# Fitting a minibinder to an HWE histidine kinase domain

The surface covered by the binder was mostly helical, with phenylalanines, leucines and alanines interspersed among polar and positively charged residues. It belonged to an HWE histidine kinase domain-containing protein from Alphaproteobacteria, and the binder was a three-helix protein of 72 residues.

Target sequence: MTAGLVTLSAKASAGSAVFAADFRSRLQALARAHALTMPDDNAAAEPATTFVALLQAILAPHVADDRPRIAIRGCDAPLVGKALTSIALLLHELATNAAKYGALSGSGGRLSIDLAVENGTLRMIWQESNAPHSSPETRREGFGTTLEQAAVSGVQGSLHRDWKADGVSITLEVALRSLVG

Starting binder: MDRLYRDARFDLDALAAEMRPFAEDEEEAEEFEELAREARRLMKRFKAQGNPAFFRRLRRLIRLAIDYLRSQ

Predicted structure:
Amino acid sequence: MTAGLVTLSAKASAGSAVFAADFRSRLQALARAHALTMPDDNAAAEPATTFVALLQAILAPHVADDRPRIAIRGCDAPLVGKALTSIALLLHELATNAAKYGALSGSGGRLSIDLAVENGTLRMIWQESNAPHSSPETRREGFGTTLEQAAVSGVQGSLHRDWKADGVSITLEVALRSLVG
Amino acid sequence: MDRLYRDARFDLDALAAEMRPFAEDEEEAEEFEELAREARRLMKRFKAQGNPAFFRRLRRLIRLAIDYLRSQ
């Protein structure tokens, strides 16, 4: 009963504990991202990484020897400066949702990430499967959704969800120039 | 930098005030206070490092949080 009551309250108001955890998680992600982009002396002009390297870093806590399975495929792209910060926050949000409600929340789930570059645009397809709690009805708007939209706007990108019977397909599109600029 | 720090600190204090009515017990109230302390430590670190981008992003995060809480 108590667990069920807390779940219902999270939907109405007592998402206060969930809100605090989400805010703390985002605060820490923001700090990490800016530590990566913070100007040093003349040793490094601008912090940089790649889309794949960032994905691997964010998903590393969720890698398990036997399950669930995470696969990253396709074309990489550079991430520099402000874009690195925005993409780190966005990917952190996606990973958090997968761990709470999606393919990474239980046993048997799979996460497949495909990257492609066409006509100067990076497209990421984040596909979660075998995720029985992943549906629009269990995914209500929350603070995480607000943060996700802000991050996407920060790189002038677009993000779309296509809900499937056993998961979700998330498509992110961002111009390459927005990732290095 | 002193203005960016001061403005972000004011916004953080406003967020703490918005969070307070949502604490259901003393454990949640203490969690909110610990969160504020963590944010203040980060602010001091990034002020010392001279990172204005951190403060712009922090203020946006705080504003989004306040707006979210007010919509509840």

A script made each candidate by introducing substitutions into the template, meaning the best design so far. All structures and effects described here were computed predictions, and none was checked by experiment. Residues belong to the binder unless identified as the target's.

## Around the target's Phe23

The first candidate changed Leu35 to Tyr, and predicted affinity stayed about level. In helix 2, leucine had rested against the target's Phe23 and Arg24, whereas tyrosine only grazed that arginine. New packing elsewhere, including Leu64 against target Ala150, may have compensated. The starting design remained the template.

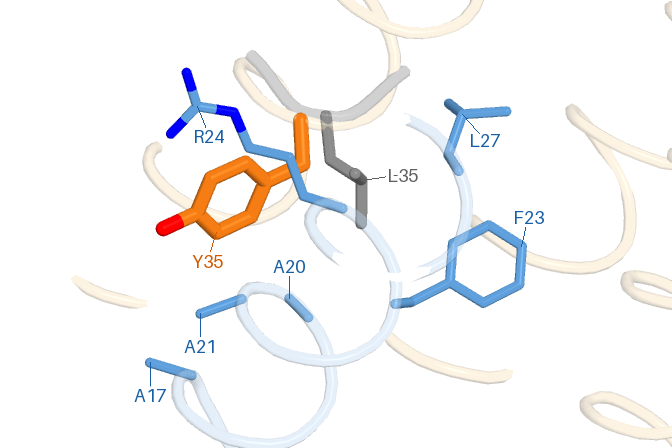
Leu35 to Tyr near target Phe23 and Arg24, with the old side chain gray, the new one orange and target residues blue. Here and below, any dashes link polar atoms that lie close in one sampled model; a bond that most other predictions lack is treated as absent in the text.

Gln49 to Ile, Ala65 to Pro and Gln72 to Glu together were predicted to impair binding severely, and were dropped. No reliable bound arrangement emerged. Gln49 had touched target Met38, Gln72 had lacked a steady partner, and Ala65 had nestled among the target's Phe19, Phe23 and Phe143. Proline cannot donate a helical backbone hydrogen bond, so distortion of helix 3 was a plausible, unisolated cause.

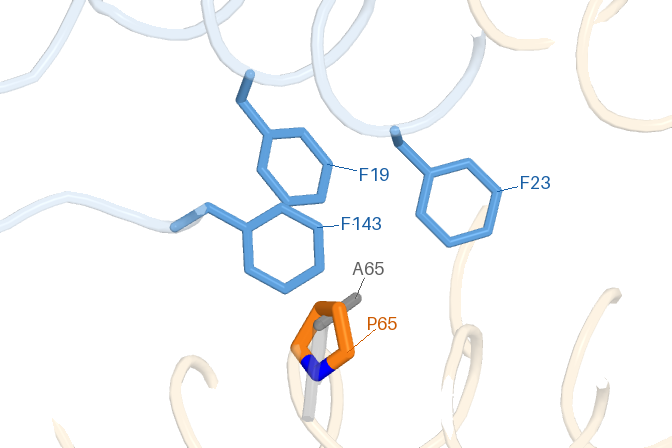
Ala65 to Pro, overlaid on the template's pose beside target Phe19, Phe23 and Phe143.

With Leu61 to Lys alone, predicted affinity fell steeply. This helix 3 leucine had contacted the target's Phe23, Arg26, Phe143 and Leu147, and the candidate could not be placed with confidence. Burying a positive charge among hydrophobic groups, next to an arginine, was probably too costly. Leucine stayed.

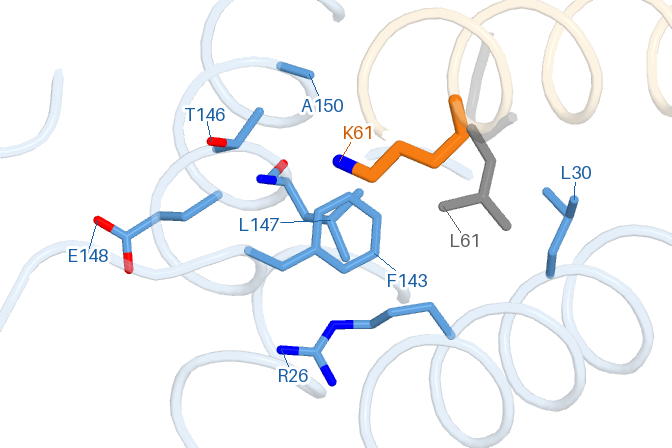
Leu61 to Lys, overlaid on the template's pose near target Arg26, Phe143 and Leu147.

## Beside the target's Ala17 and Arg24

Changing Glu31 to Ala was predicted to improve binding greatly, and this candidate became the template. The helix 2 glutamate had formed a salt bridge with target Arg24; alanine instead packed against target Ala17. Glu38 also lost its bridge to that arginine, while Ile62 reached target Phe23 and Leu64 reached target Ala150. Exposed salt bridges often contribute little, so alanine's helix preference and the added packing may have outweighed them.

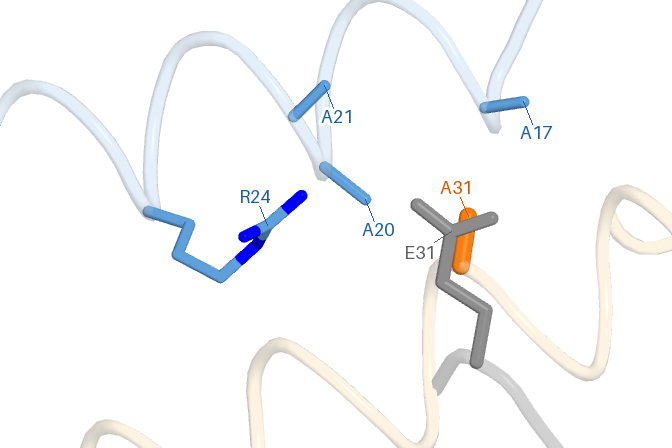
Glu31 to Ala beside target Ala17 and Arg24.

The candidate with Ala31 to Leu, Ile62 to Leu and Arg70 to Glu was expected to be a much weaker binder and was discarded. Its placement was uncertain. Arg70 had made no consistent contact, but Ala31 and Ile62 had met the target's Ala17 and Phe23, respectively. Extra bulk or different branching might have spoiled those fits, though the charge reversal could also have mattered.

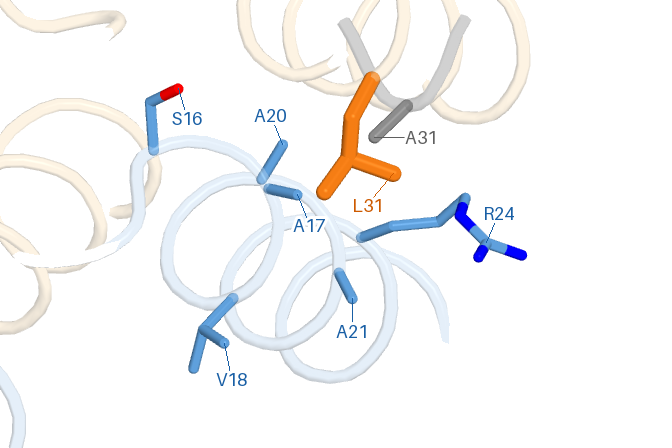
Ala31 to Leu, overlaid on the template's pose near target Ala17, Ala20 and Arg24.

## Along the hydrophobic faces of the helices

For Phe46 to Val with Leu64 to Met, the predicted effect was positive, and both entered the template. Leu64 had touched the target's Phe143 and Ala150; the longer, flexible methionine also reached its Thr146 and Leu147. In helix 2, valine kept phenylalanine's contact with target His34 but gave up target Ala31 and Met38, while Gln49 and Asn51 gained hydrogen bonds to that histidine. Either region could have supplied the benefit.

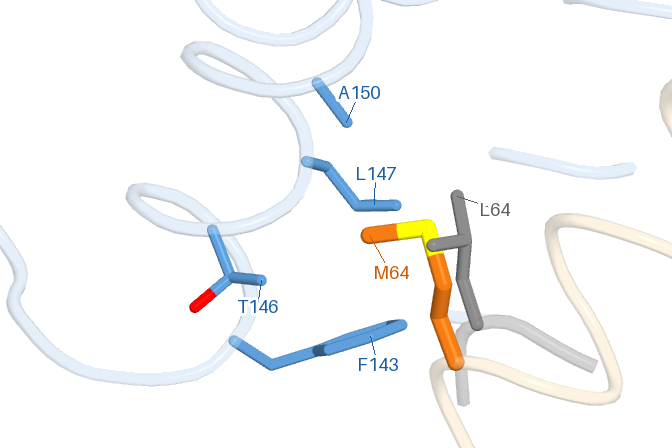
Leu64 to Met among target Phe143, Thr146, Leu147 and Ala150.

Next came Ala39 to Met, Leu42 to Phe and Leu69 to Ser, and predicted affinity fell sharply, leaving the template unchanged. The modelled complex was unreliable. Ala39 had skimmed target Leu27 and Leu42 had met target Ala31, so larger side chains may have crowded helix 2. Serine also removed the hydrophobic group that had covered target Phe19.

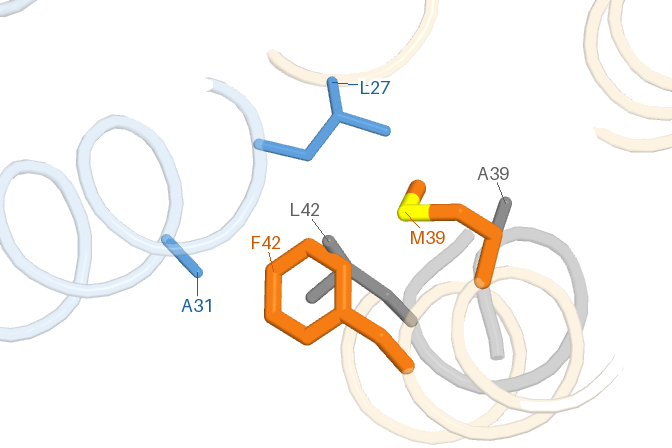
Leu42 to Phe and Ala39 to Met near target Leu27 and Ala31.

Pairing Leu15 to Phe with Leu61 to Val had a strongly negative predicted effect, and the pair was set aside. In helix 1, Phe15 kept contact with target Phe23 and added target Phe19. Val61, however, retained only target Phe23, losing the target's Arg26, Phe143 and Leu147. The shorter side chain probably left that pocket underfilled.

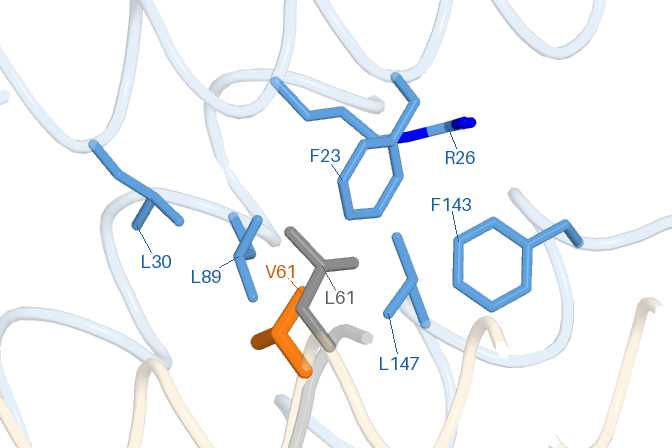
Leu61 to Val amid target Phe23, Arg26, Phe143 and Leu147.

## The edges near the target's Ser16 and Lys82

With Leu15 to Phe, Met19 to Leu and Ala53 to Asp, predicted affinity rose, and all three were carried forward. Phe15 again spanned the target's Phe19 and Phe23, while Leu19 made only glancing contact where methionine had packed against target Ala20. In helix 3, Asp53 kept alanine's contact with target Gly81 and added target Lys82, a suitable neighbor for an acid, although no salt bridge appeared. No substitution could be credited alone, but Phe15's presence here pointed to Val61 as the previous candidate's problem.

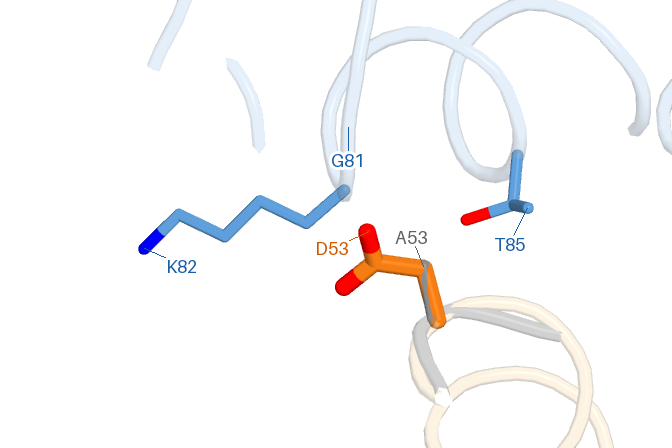
Ala53 to Asp beside target Gly81, Lys82 and Thr85.

Phe32 to Trp and Arg57 to Lys were predicted to impair binding greatly, and neither was kept. Phe32 had fitted against the target's small Ser16, Ala17 and Ala20. Tryptophan hydrogen-bonded to that serine, but the binder shifted and Phe22 lost its backbone hydrogen bond there. Lysine still bonded to target Thr85 but lacked arginine's packing against target Leu30 and Leu89. The larger ring may have displaced the binder, though the two effects were inseparable.

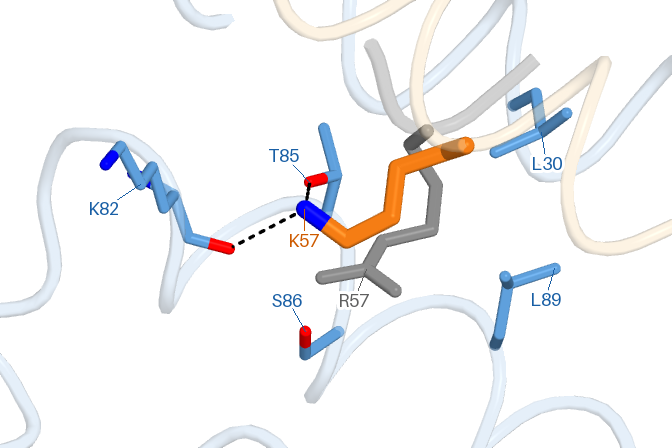
Arg57 to Lys near target Leu30, Lys82, Thr85, Ser86 and Leu89.

Combining Phe15 to Met, Leu19 to Tyr and Leu58 to Ile gave a candidate expected to be a far weaker binder, so the template stood. Tyr19 gained a hydrogen bond to the backbone of target Ser16, but Phe32 lost its packing there. Met15 did not reach target Phe19, and Ile58 only brushed target Leu30, which leucine had packed against. The new bond apparently could not repay the lost packing.

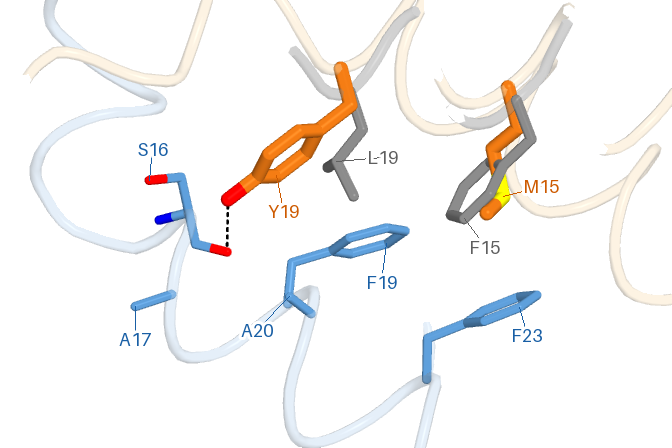
Leu19 to Tyr and Phe15 to Met near target Ser16, Phe19 and Phe23, with the old binder overlaid on the new pose.

After Glu28 to Ala and Glu38 to Leu, predicted affinity fell a long way, and both helix 2 glutamates were retained. The replacements still touched the target, with Leu38 reaching its Leu27. However, Ala28 could not hydrogen-bond through its side chain to target Ser16, nor could Leu38 form the salt bridge to target Arg24 that the template had regained. At least one of these polar interactions probably mattered.

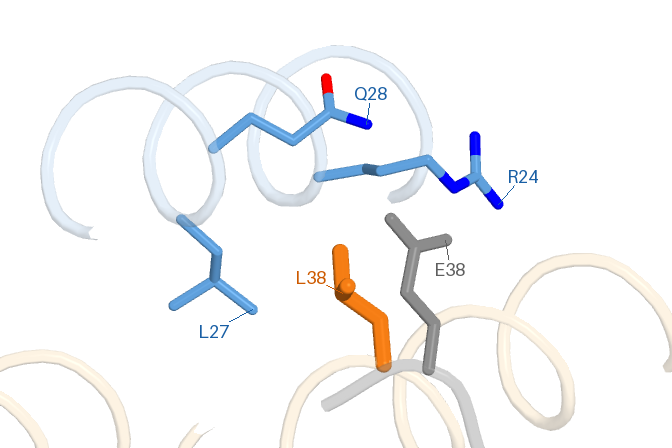
Glu38 to Leu beside target Arg24, Leu27 and Gln28.

## Around the target's Phe19, Phe143 and His34

Arg57 to Gly with Tyr68 to Trp left predicted affinity essentially unchanged, and the candidate was not adopted. Glycine surrendered arginine's hydrogen bonds to the target's Thr85 and Ser86 and most of its packing. Near the end of helix 3, tryptophan covered the target's Phe19 and Phe143, as tyrosine had. Either Arg57 contributed less than its contacts suggested, or tryptophan and new packing elsewhere offset its loss.

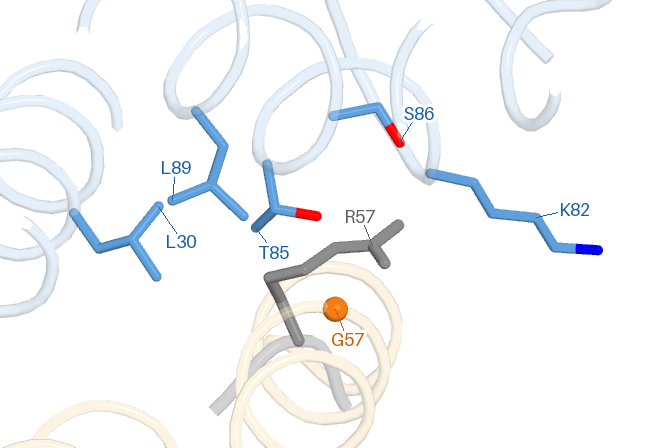
Arg57 to Gly near target Leu30, Thr85 and Ser86.

The predicted effect of Phe15 to Trp, Gly50 to Asn and Tyr68 to His was strongly negative, so none was carried forward. Both new rings kept their predecessors' partners, and His68 added target Gly142. Loop residue 50 lost a faint contact with target Met38, Gln49 its hydrogen bond to target His34, and Leu58 its packing against target Leu30. These modest changes did not clearly explain so large a fall.

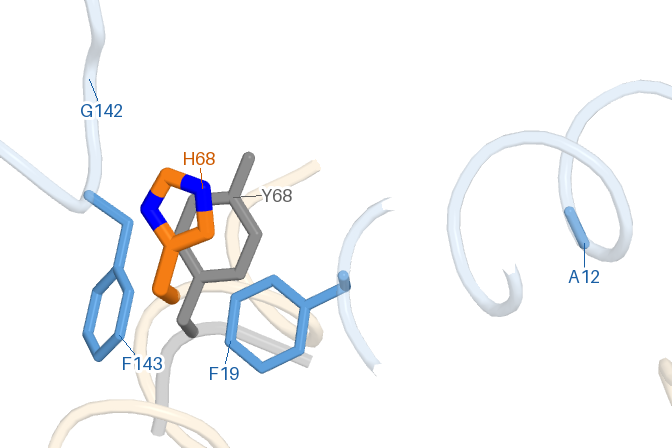
Tyr68 to His beside target Phe19, Gly142 and Phe143.

Phe22 to His, Leu35 to Tyr and Asn51 to Gln were together predicted to impair binding heavily, and the template was kept. His22 lacked the backbone hydrogen bond to target Ser16, Tyr35 lost the target's Ala20 and Phe23, and neither Gln49 nor Gln51 hydrogen-bonded to target His34. Since Tyr35 alone had been neutral, albeit in an earlier template, the other substitutions seemed likelier causes.

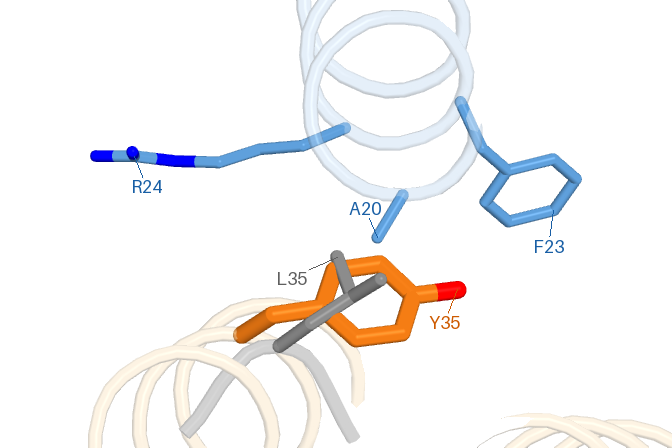
Leu35 to Tyr near target Ala20, Phe23 and Arg24.

A candidate carrying Glu28 to Ile, Tyr68 to Phe and Leu69 to Gln was expected to be a much weaker binder and was rejected. Ile28 touched target Ser13 instead of hydrogen-bonding to target Ser16. Phe68 lost contact with target Phe19, while Gln69 offered that ring a polar neighbor in place of leucine. Any of these could have contributed.

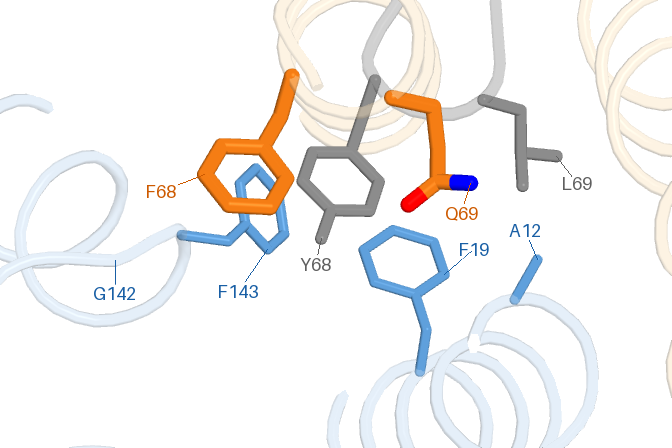
Tyr68 to Phe and Leu69 to Gln near target Phe19, Gly142 and Phe143.

## The whole interface

The best design carried Leu15 to Phe, Met19 to Leu, Glu31 to Ala, Phe46 to Val, Ala53 to Asp and Leu64 to Met. It was expected to be a far stronger binder than the starting design, and its interface was modelled with confidence.

Final sequence: MDRLYRDARFDLDAFAAELRPFAEDEEEAEAFEELAREARRLMKRVKAQGNPDFFRRLRRLIRMAIDYLRSQ

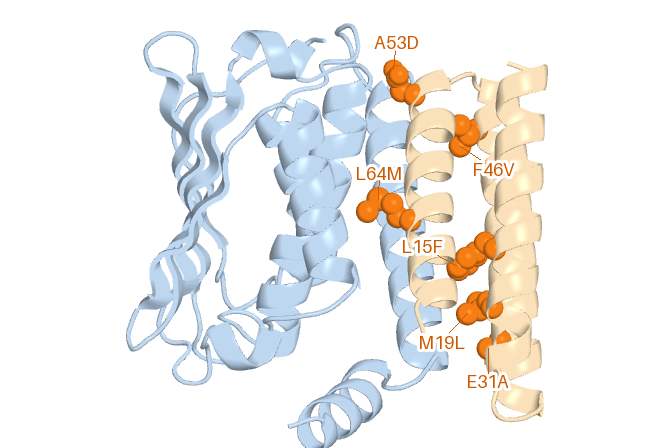
The final complex, with the target pale blue, the binder pale orange and side chains that differ from the start as orange spheres.

The predictions favored hydrophobic cover over the target's Phe19, Phe23, Phe143 and Leu147. Leu61 was central, accompanied by aromatic rings at 15 and 68, a flexible Met64, a small Ala65 and a nonpolar Leu69. Alanine in place of Glu31 was the only gain traced to a single substitution. Around this core, the favored arrangement had Phe32 against small target residues, Glu28 and the Phe22 backbone bonded to target Ser16, Glu38 paired with target Arg24, Gln49 and Asn51 bonded to target His34, and Asp53 beside target Lys82.

The predictions argued most directly against lysine at binder position 61. With less certainty, because the substitutions came in groups, they disfavored shortening Leu61, proline at 65, extra bulk at 31, 32, 39 or 42, polar residues at 69, and nonpolar replacements for Glu28 and Glu38.